User: How does a minibinder hold on to a site where an exposed strand edge and hydrophobic side chains lie among charged residues? The target is the ribosomal processing cysteine protease Prp from Bacillales.

Target: MIQVNIKWKNEQIAAFTMSGHADFAENGRDLVCAGASSIVFGMIGALEDMEGVPPIFEEEPGYLFYTVPEEFVTNGNVQILLNGMVNQLRSLAYSYPDHIKINSK

Starting binder: QPESTRPRIYDYRLRVDVAGRRRARVRLPNGAPVHAILEQAEPGVALVRATGVARKDVDRVAKYIVEIIMTKEDLDSIEVVSVTRVD

In silico complex, binder last:
């Protein structure tokens, strides 16, 4: 199961984790892993290309911890993009509730 | 110029405890990749070995590595004890 955890600071997205997106090679799970990975890594690229946010993260096989650089957390465009990513992930989780879960505190 | 942009290896010593061996990555604005390996050097001091760091980016890379750790561990600050070029 893919787990996405959103870390908030002062009602703004400051970081997120994604795990389980590379550990499964079973049929059907590859599509959800590909979808989640495309949403997340596509958004990391968009944040860099559109808003100049350098990607900073920890990564292991099947684990990602992405951190929004402090100088960008309060940028309104960055927060709109990050909330758009979360909305896309929630839409995916609605369609595949047994394969992906979004935890937003 | 070319010397200030040449990728080097830097050791950062941070006053923090880290569990295990962790990998961090940063892509700088010019597209240059930086890879860092974090591990405990001694009690209270973590060693971060960062590769692909140009001299002009040494402080920026330190800032981003510290931000990753502070955010993950819910810390308010981390002291950078030393920065050393090792190549």
């Amino acid at each position: 199961m893919i787990q996405v955890n959103i870390k908030w600071k002062n009602e703004q997205i400051a970081a997120f984790t994604m795990s389980g997106h590379a550990d499964f090679a079973e049929n059907g799970r590859d599509l959800v892993c590909a979808g989640a990975s495309s949403i997340v890594f596509g958004m990391i690229g968009a944040l860099e290309d559109m808003e100049g946010v350098p990607p900073i993260f920890e990564e292991e096989p099947g684990y990602l911890f992405y951190t929004v650089p402090e100088e960008f957390v309060t940028n309104g465009n960055v927060q709109i993009l990050l909330n758009g990513m979360v909305n896309q992930l929630r839409s995916l989780a609605y369609s595949y509730p047994d394969h992906i879960k979004i935890n937003s505190k | 110029q070319p010397e200030s942009t040449r990728p080097r290896i830097y050791d950062y010593r941070l006053r923090v405890d880290v569990a295990g061996r962790r990998r961090a990555r940063v892509r700088l604005p010019n597209g240059a990749p930086v890879h860092a390996i974090l591990e405990q050097a001694e009690p209270g001091v973590a060693l971060v070995r960062a590769t692909g760091v140009a001299r002009k980016d040494v402080d920026r890379v330190a800032k981003y590595i510290v931000e990753i750790i502070m955010t993950k561990e819910d810390l308010d600050s981390i002291e950078v004890v030393s920065v050393t070029r090792v190549d």

Expert: It has to satisfy backbone, nonpolar surface and charge together. Here the binder's second strand pairs with that edge, while its first helix covers target Ile56 and Phe65. All structures and binding effects are predictions, with no binder made or assayed. Each variant is compared with the parent sequence, the best design so far.

User: Binder Ile68 touches target Ile56, Phe57, Glu58 and Phe65, while binder Lys72 pairs with that glutamate. What about the helix swaps Ile68 to Met and Lys72 to Gln?

Expert: Computed binding goes down, and no reliable pose emerges. Altered packing or the lost charge could be responsible.

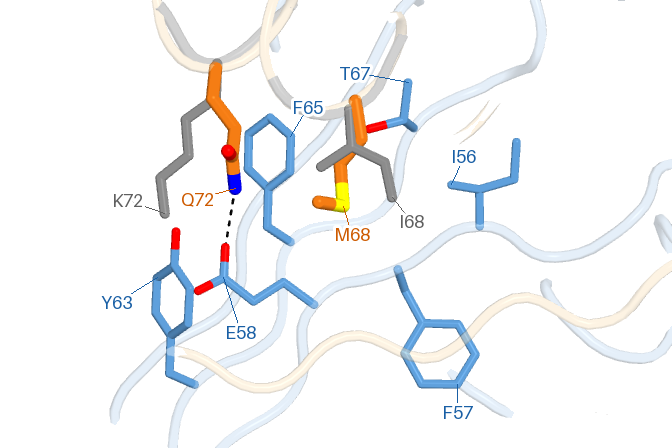
Ile68 to Met and Lys72 to Gln near target Glu58 and Phe65, with old side chains gray, new ones orange and target residues blue. Each close-up shows one of several predicted models, with close polar atoms joined by dashes; some don't hold up in repeat predictions, and the text doesn't count them.

User: Binder Arg25 meets target Phe57 and Glu59; binder Thr71 meets target Lys7, Phe65 and Thr67. What of Arg25 to Phe with Thr71 to Ala?

Expert: Computed binding goes up sharply, making this the parent sequence. Phe25 loses the salt bridge but keeps the backbone bond and packing with target Phe57. Ala71 hydrogen-bonds through its backbone to target Lys7, and binder Ile68 reaches target Thr67. Aromatic packing or a closer helix fit may help.

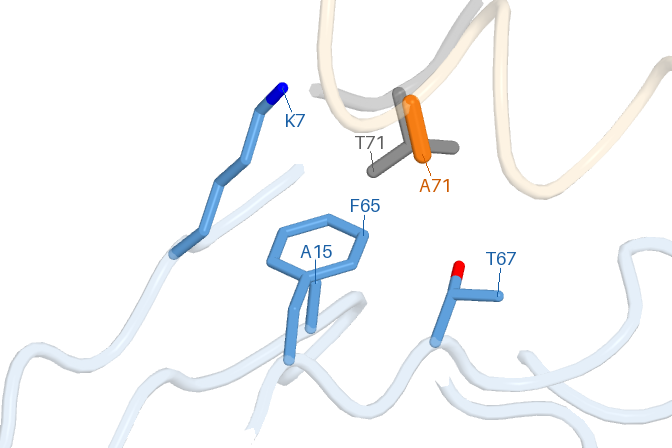
Thr71 to Ala near target Lys7, Phe65 and Thr67.

User: Binder Leu38, on the third strand, only grazes target Glu58. And Leu38 to Ile?

Expert: A large rise in computed binding carries this swap forward. The contact remains marginal and does not explain it; perhaps a beta-branched residue suits the strand.

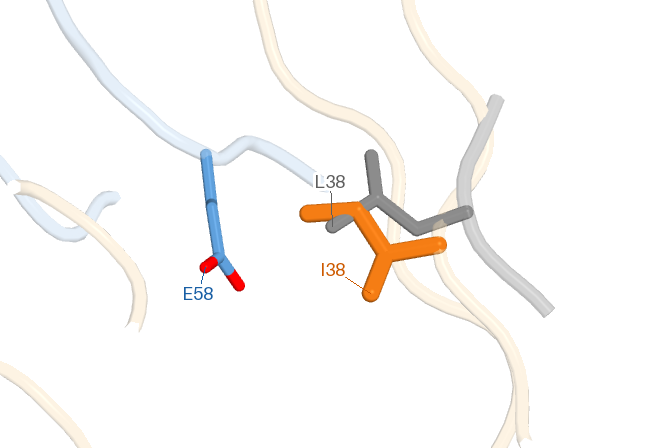
Leu38 to Ile beside target Glu58.

User: What does Ile38 to Glu do at that same spot?

Expert: It sends computed binding far down. The new carboxylate lies near target Glu58, suggesting repulsion, and binder Lys72 loses a hydrogen bond to target Tyr63.

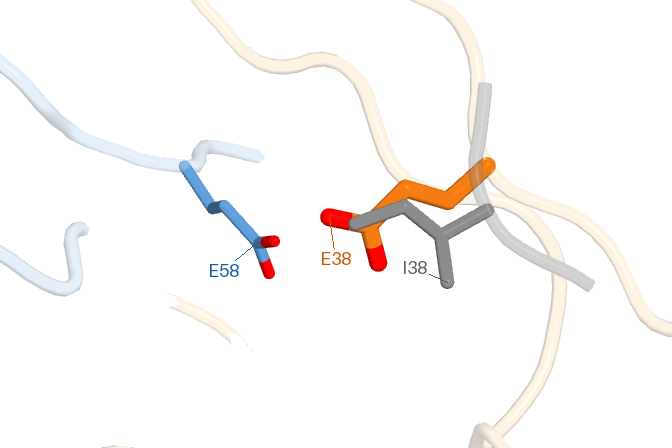
Ile38 to Glu beside target Glu58.

User: Binder Phe25 rests against target Phe57. How does Phe25 to Met fare?

Expert: Computed binding drops. Methionine keeps both the packing and the backbone bond, so the cause is unclear, though binder Pro29 loses touch with target Pro54.

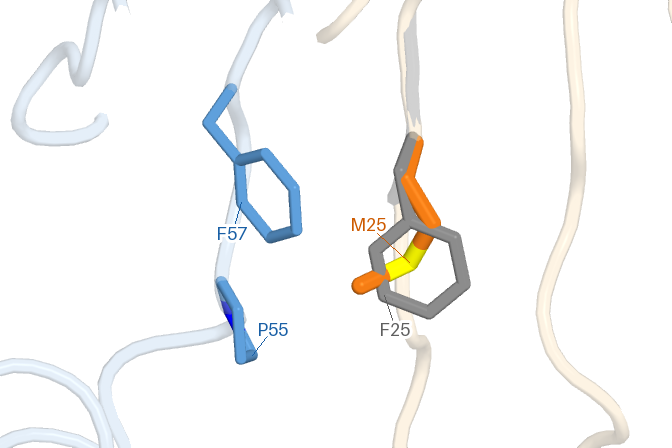
Phe25 to Met near target Pro55 and Phe57.

User: Binder Ala24 skims target Phe57 and Glu58, and binder Ile68 covers the hydrophobic patch. Suppose we combine Ala24 to Tyr and Ile68 to Phe?

Expert: Computed binding falls steeply. Tyr24 leans on target Glu58 and Phe68 keeps isoleucine's partners, but binder Ala71 leaves target Phe65. The added bulk may push the helix away.

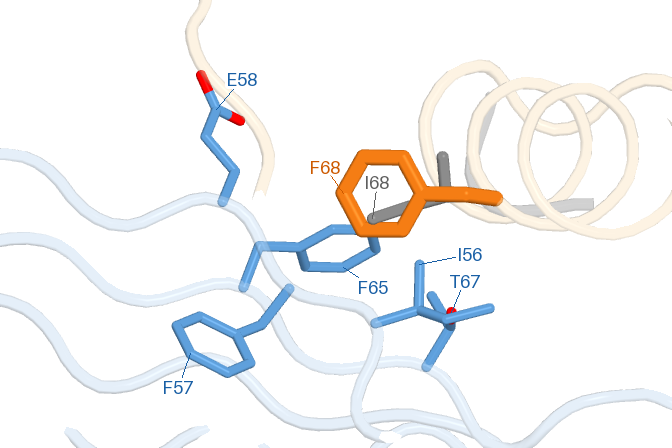
Ile68 to Phe among target Ile56, Phe57 and Phe65.

User: Binder Glu67 bonds to the backbone of target Glu70, close to its negative charge. What about Glu67 to Asn, plus Ile38 to Glu near target Glu58?

Expert: Computed binding goes far down, leaving the pose uncertain. Glu38 was already damaging alone, so this says little about asparagine.

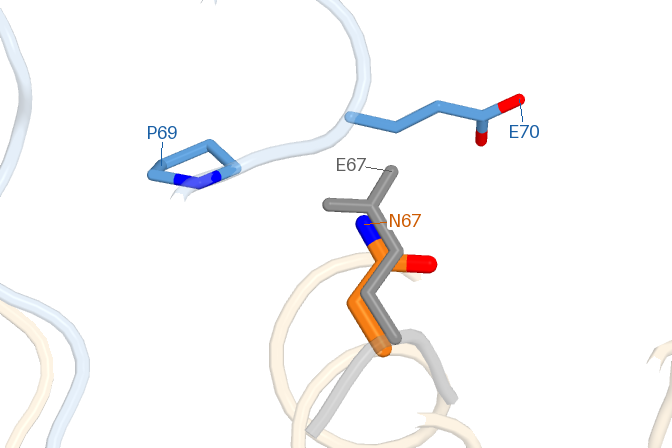
Glu67 to Asn near target Pro69 and Glu70.

User: Binder Lys72 contacts target Glu58, Tyr63 and Phe65. What if Lys72 to Met accompanies Ile38 to Lys, at the fringe of that glutamate?

Expert: There is a large drop in computed binding. Lys38 forms a salt bridge with target Glu58, and Met72 lies against target Glu58 and Phe65. However, the bridges from binder positions 22 and 72 vanish, and the new one probably cannot replace them.

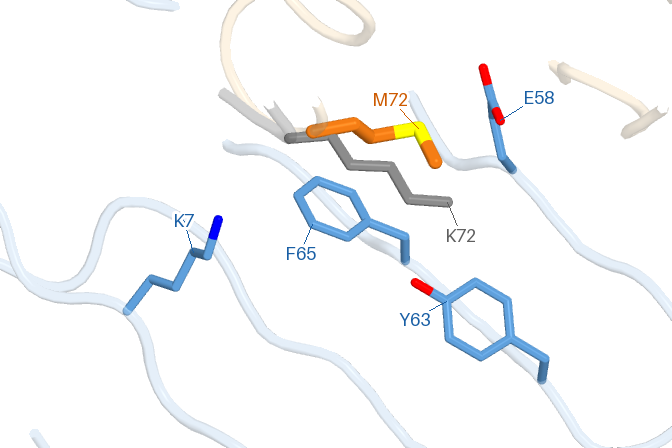
Lys72 to Met near target Glu58, Tyr63 and Phe65.

User: In the binder's loops, Arg27 pairs with target Glu48 and bonds to target Pro55, while Asp74 pairs with target Lys7. What follows Arg27 to Gly and Asp74 to Pro?

Expert: Computed binding plunges, with no dependable placement. Both swaps remove charges that plausibly secure the rim of the interface, and both change backbone flexibility.

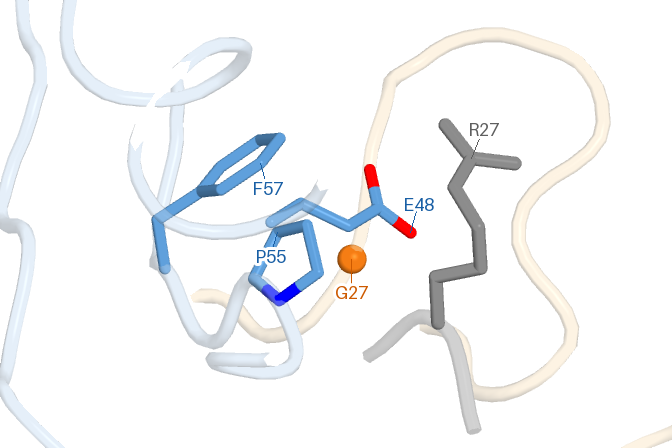
Arg27 to Gly, overlaid on the earlier design's pose, near target Glu48 and Pro55.

User: Binder Arg22 forms a salt bridge with target Glu58. How about Arg22 to Gly, with Ile68 to Met on the hydrophobic patch?

Expert: This variant lowers computed binding. Met68 retains the same partners, whereas Gly22 hardly reaches the target. The missing bridge is a plausible cause, but neither swap is isolated.

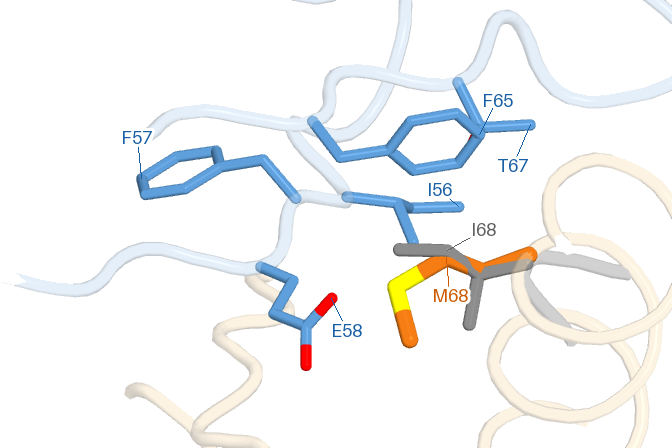
Ile68 to Met among target Ile56, Phe57 and Phe65.

User: Binder Phe25 lies on target Phe57, and binder Glu73 has no lasting target contact. What about Phe25 to Arg with Glu73 to Val?

Expert: Down goes computed binding, by a wide margin, and the pose is unresolved. Losing the ring may matter, as may valine's poor fit to helices.

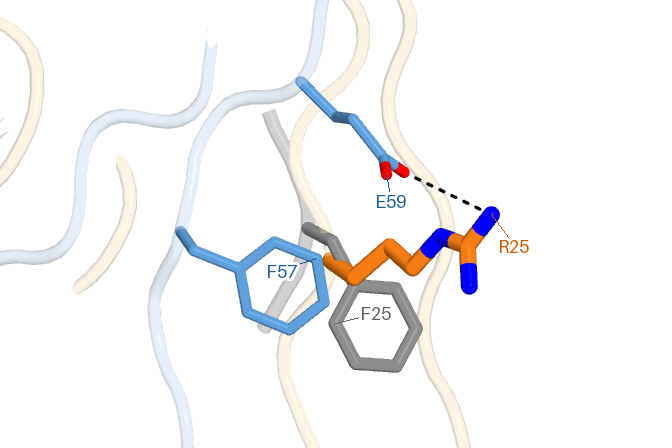
Phe25 to Arg near target Phe57 and Glu59.

User: And Phe25 to Arg with Lys72 to Gln, changing the binder's partners for target Phe57 and Glu58?

Expert: Again computed binding falls heavily, without a trustworthy pose. Glutamine cannot keep lysine's salt bridge, which may add to any cost of restoring arginine.

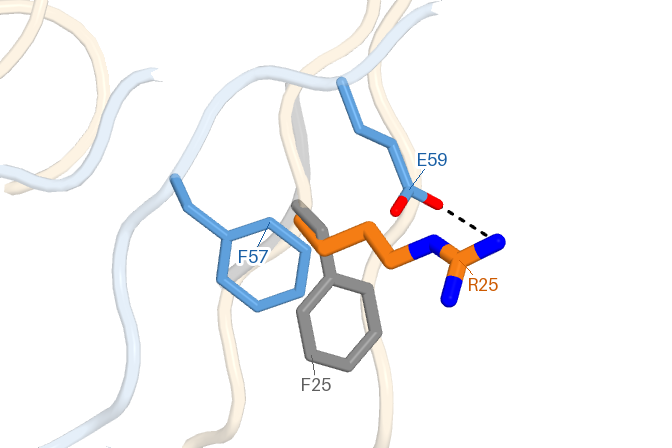
Phe25 to Arg beside target Phe57 and Glu59.

User: Binder Arg27 reaches target Glu48, and binder Ile68 sits on target Ile56 and Phe65. What do Arg27 to Val and Ile68 to Gln give?

Expert: Much lower computed binding, and no settled arrangement. A salt bridge is removed while a polar amide replaces a hydrophobic side chain; either could be costly.

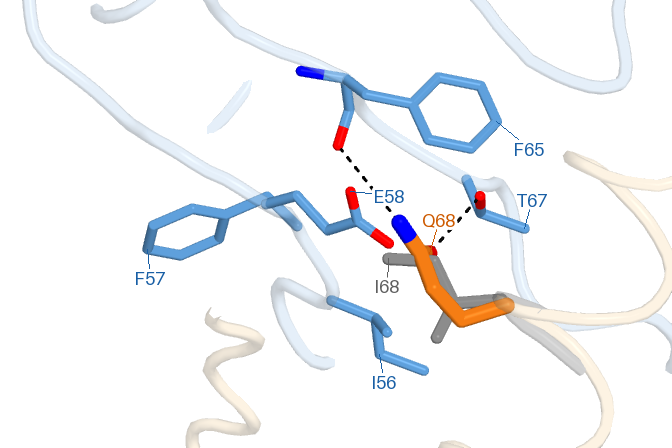
Ile68 to Gln among target Ile56, Phe57 and Phe65.

User: Take Ile38 to Lys, near target Glu58, with Ile68 to Arg on that same patch. What happens?

Expert: Computed binding goes down markedly, and the binder cannot be placed reliably. Burying arginine's charge is probably unfavorable, although Lys38 may contribute too.

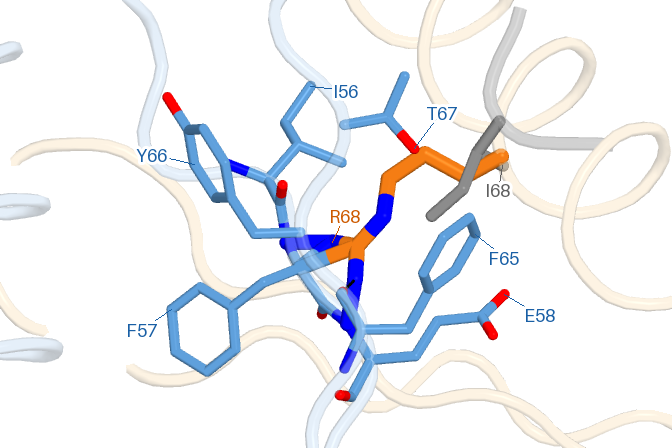
Ile68 to Arg among target Ile56, Glu58 and Phe65.

User: On the binder's pairing strand, Ala24 brushes target Glu58 and Phe25 touches target Phe57. What about Ala24 to Asp and Phe25 to Val?

Expert: The loss in computed binding is large, with no clear pose. Aspartate might repel target Glu58, and valine offers less surface than the ring.

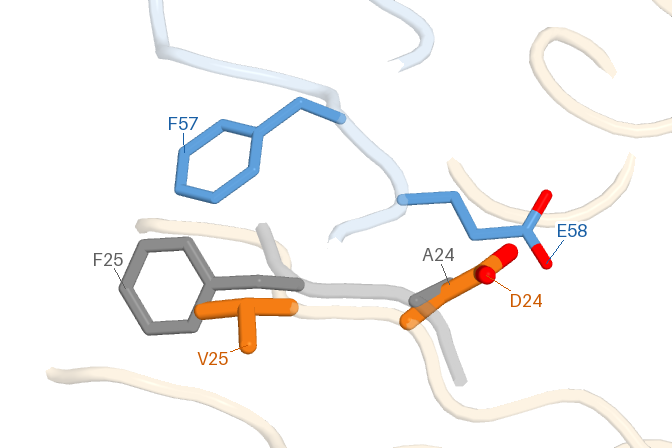
Phe25 to Val and Ala24 to Asp near target Phe57 and Glu58.

User: Binder Ala71 contacts target Lys7 and Phe65. How does Ala71 to Met do alongside Phe25 to Gly, opposite target Phe57?

Expert: Computed binding goes up, and both swaps enter the parent sequence. Gly25 keeps only the backbone bond. Met71 spreads across target Lys7, Lys9, Ala14, Ala15, Phe65 and Thr67. Its flexible, nonpolar chain may more than repay the lost ring, though the two effects are not separated.

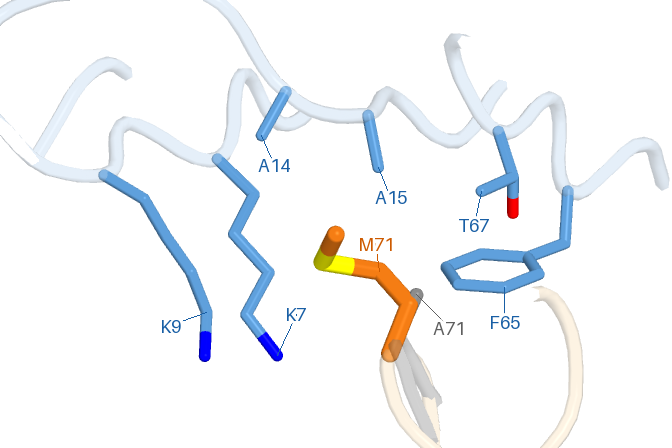
Ala71 to Met among target Lys7, Lys9, Ala14, Ala15 and Phe65.

User: Binder Ala24 scarcely meets target Phe57 and Glu58. What does Ala24 to Gly do?

Expert: It brings computed binding down, although the contacts are unchanged. Consecutive glycines may make the binder's strand too flexible.

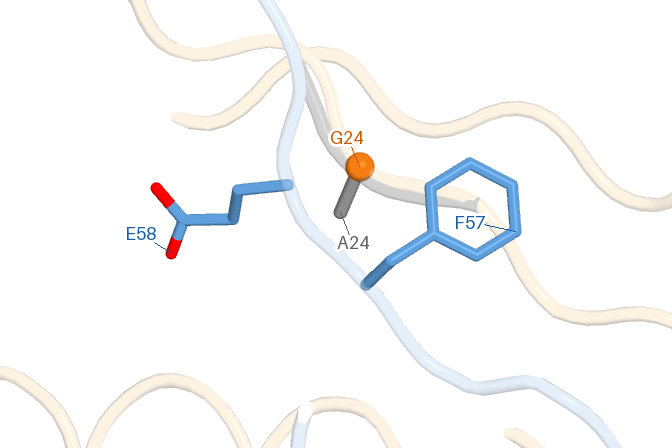
Ala24 to Gly near target Phe57 and Glu58.

User: Binder Ala54 sits in a loop without steady target contact. What about Ala54 to Ser, with Ile68 to Leu on the hydrophobic patch?

Expert: Computed binding holds about level, so the parent sequence stays. Leu68 covers the patch and adds target Thr67, while binder Val26 loses target Ile56. A similarly sized aliphatic residue seems tolerated.

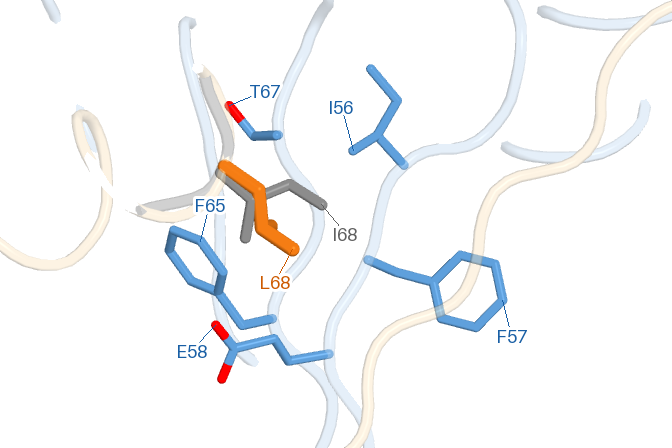
Ile68 to Leu among target Ile56, Phe65 and Thr67.

User: Binder Val26 presses on target Ile56 from the pairing strand. And Val26 to Phe?

Expert: Computed binding declines. The ring still touches target Ile56, but binder Tyr64 loses target Pro69 and Glu71, suggesting that the bulk disturbs the neighboring helix.

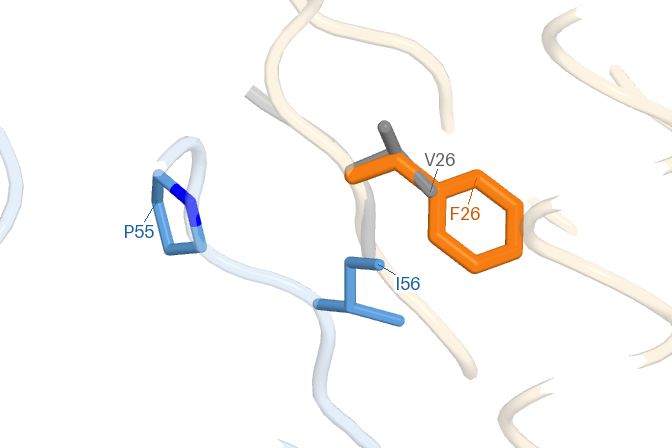
Val26 to Phe near target Pro55 and Ile56.

User: Which design comes out best overall?

Expert: The one carrying Arg25 to Gly, Leu38 to Ile and Thr71 to Met, with computed binding far above the start.

Final binder: QPESTRPRIYDYRLRVDVAGRRRAGVRLPNGAPVHAIIEQAEPGVALVRATGVARKDVDRVAKYIVEIIMMKEDLDSIEVVSVTRVD

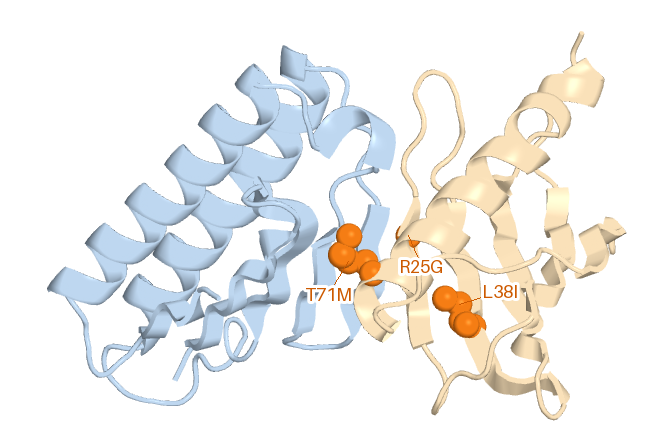
The final complex, with the target pale blue, the binder pale orange and side chains that differ from the start as orange spheres.

User: What does this target want from a binder?

Expert: The predictions favor backbone pairing from binder positions 23, 25 and 27 to target Glu59, Phe57 and Pro55. Beside it lies a largely nonpolar binder face: Val26, Tyr64, Ile or Leu at 68, and Met71, seen together with Gly25. Binder position 24 does best with alanine and position 38 with isoleucine.

Around that face, the favored design matches charges. Binder Arg22 and Lys72 meet target Glu58, while binder Arg23, Arg27, Lys63 and Asp74 meet target Glu60, Glu48, Glu71 and Lys7, respectively.

In the binder, the predictions disfavor glutamate at 38, phenylalanine at 26 and adjacent glycines at 24 and 25. Paired swaps also argue, less firmly, against removing the salt bridges at 22, 27, 72 and 74, or putting aromatic, polar or charged side chains at 68.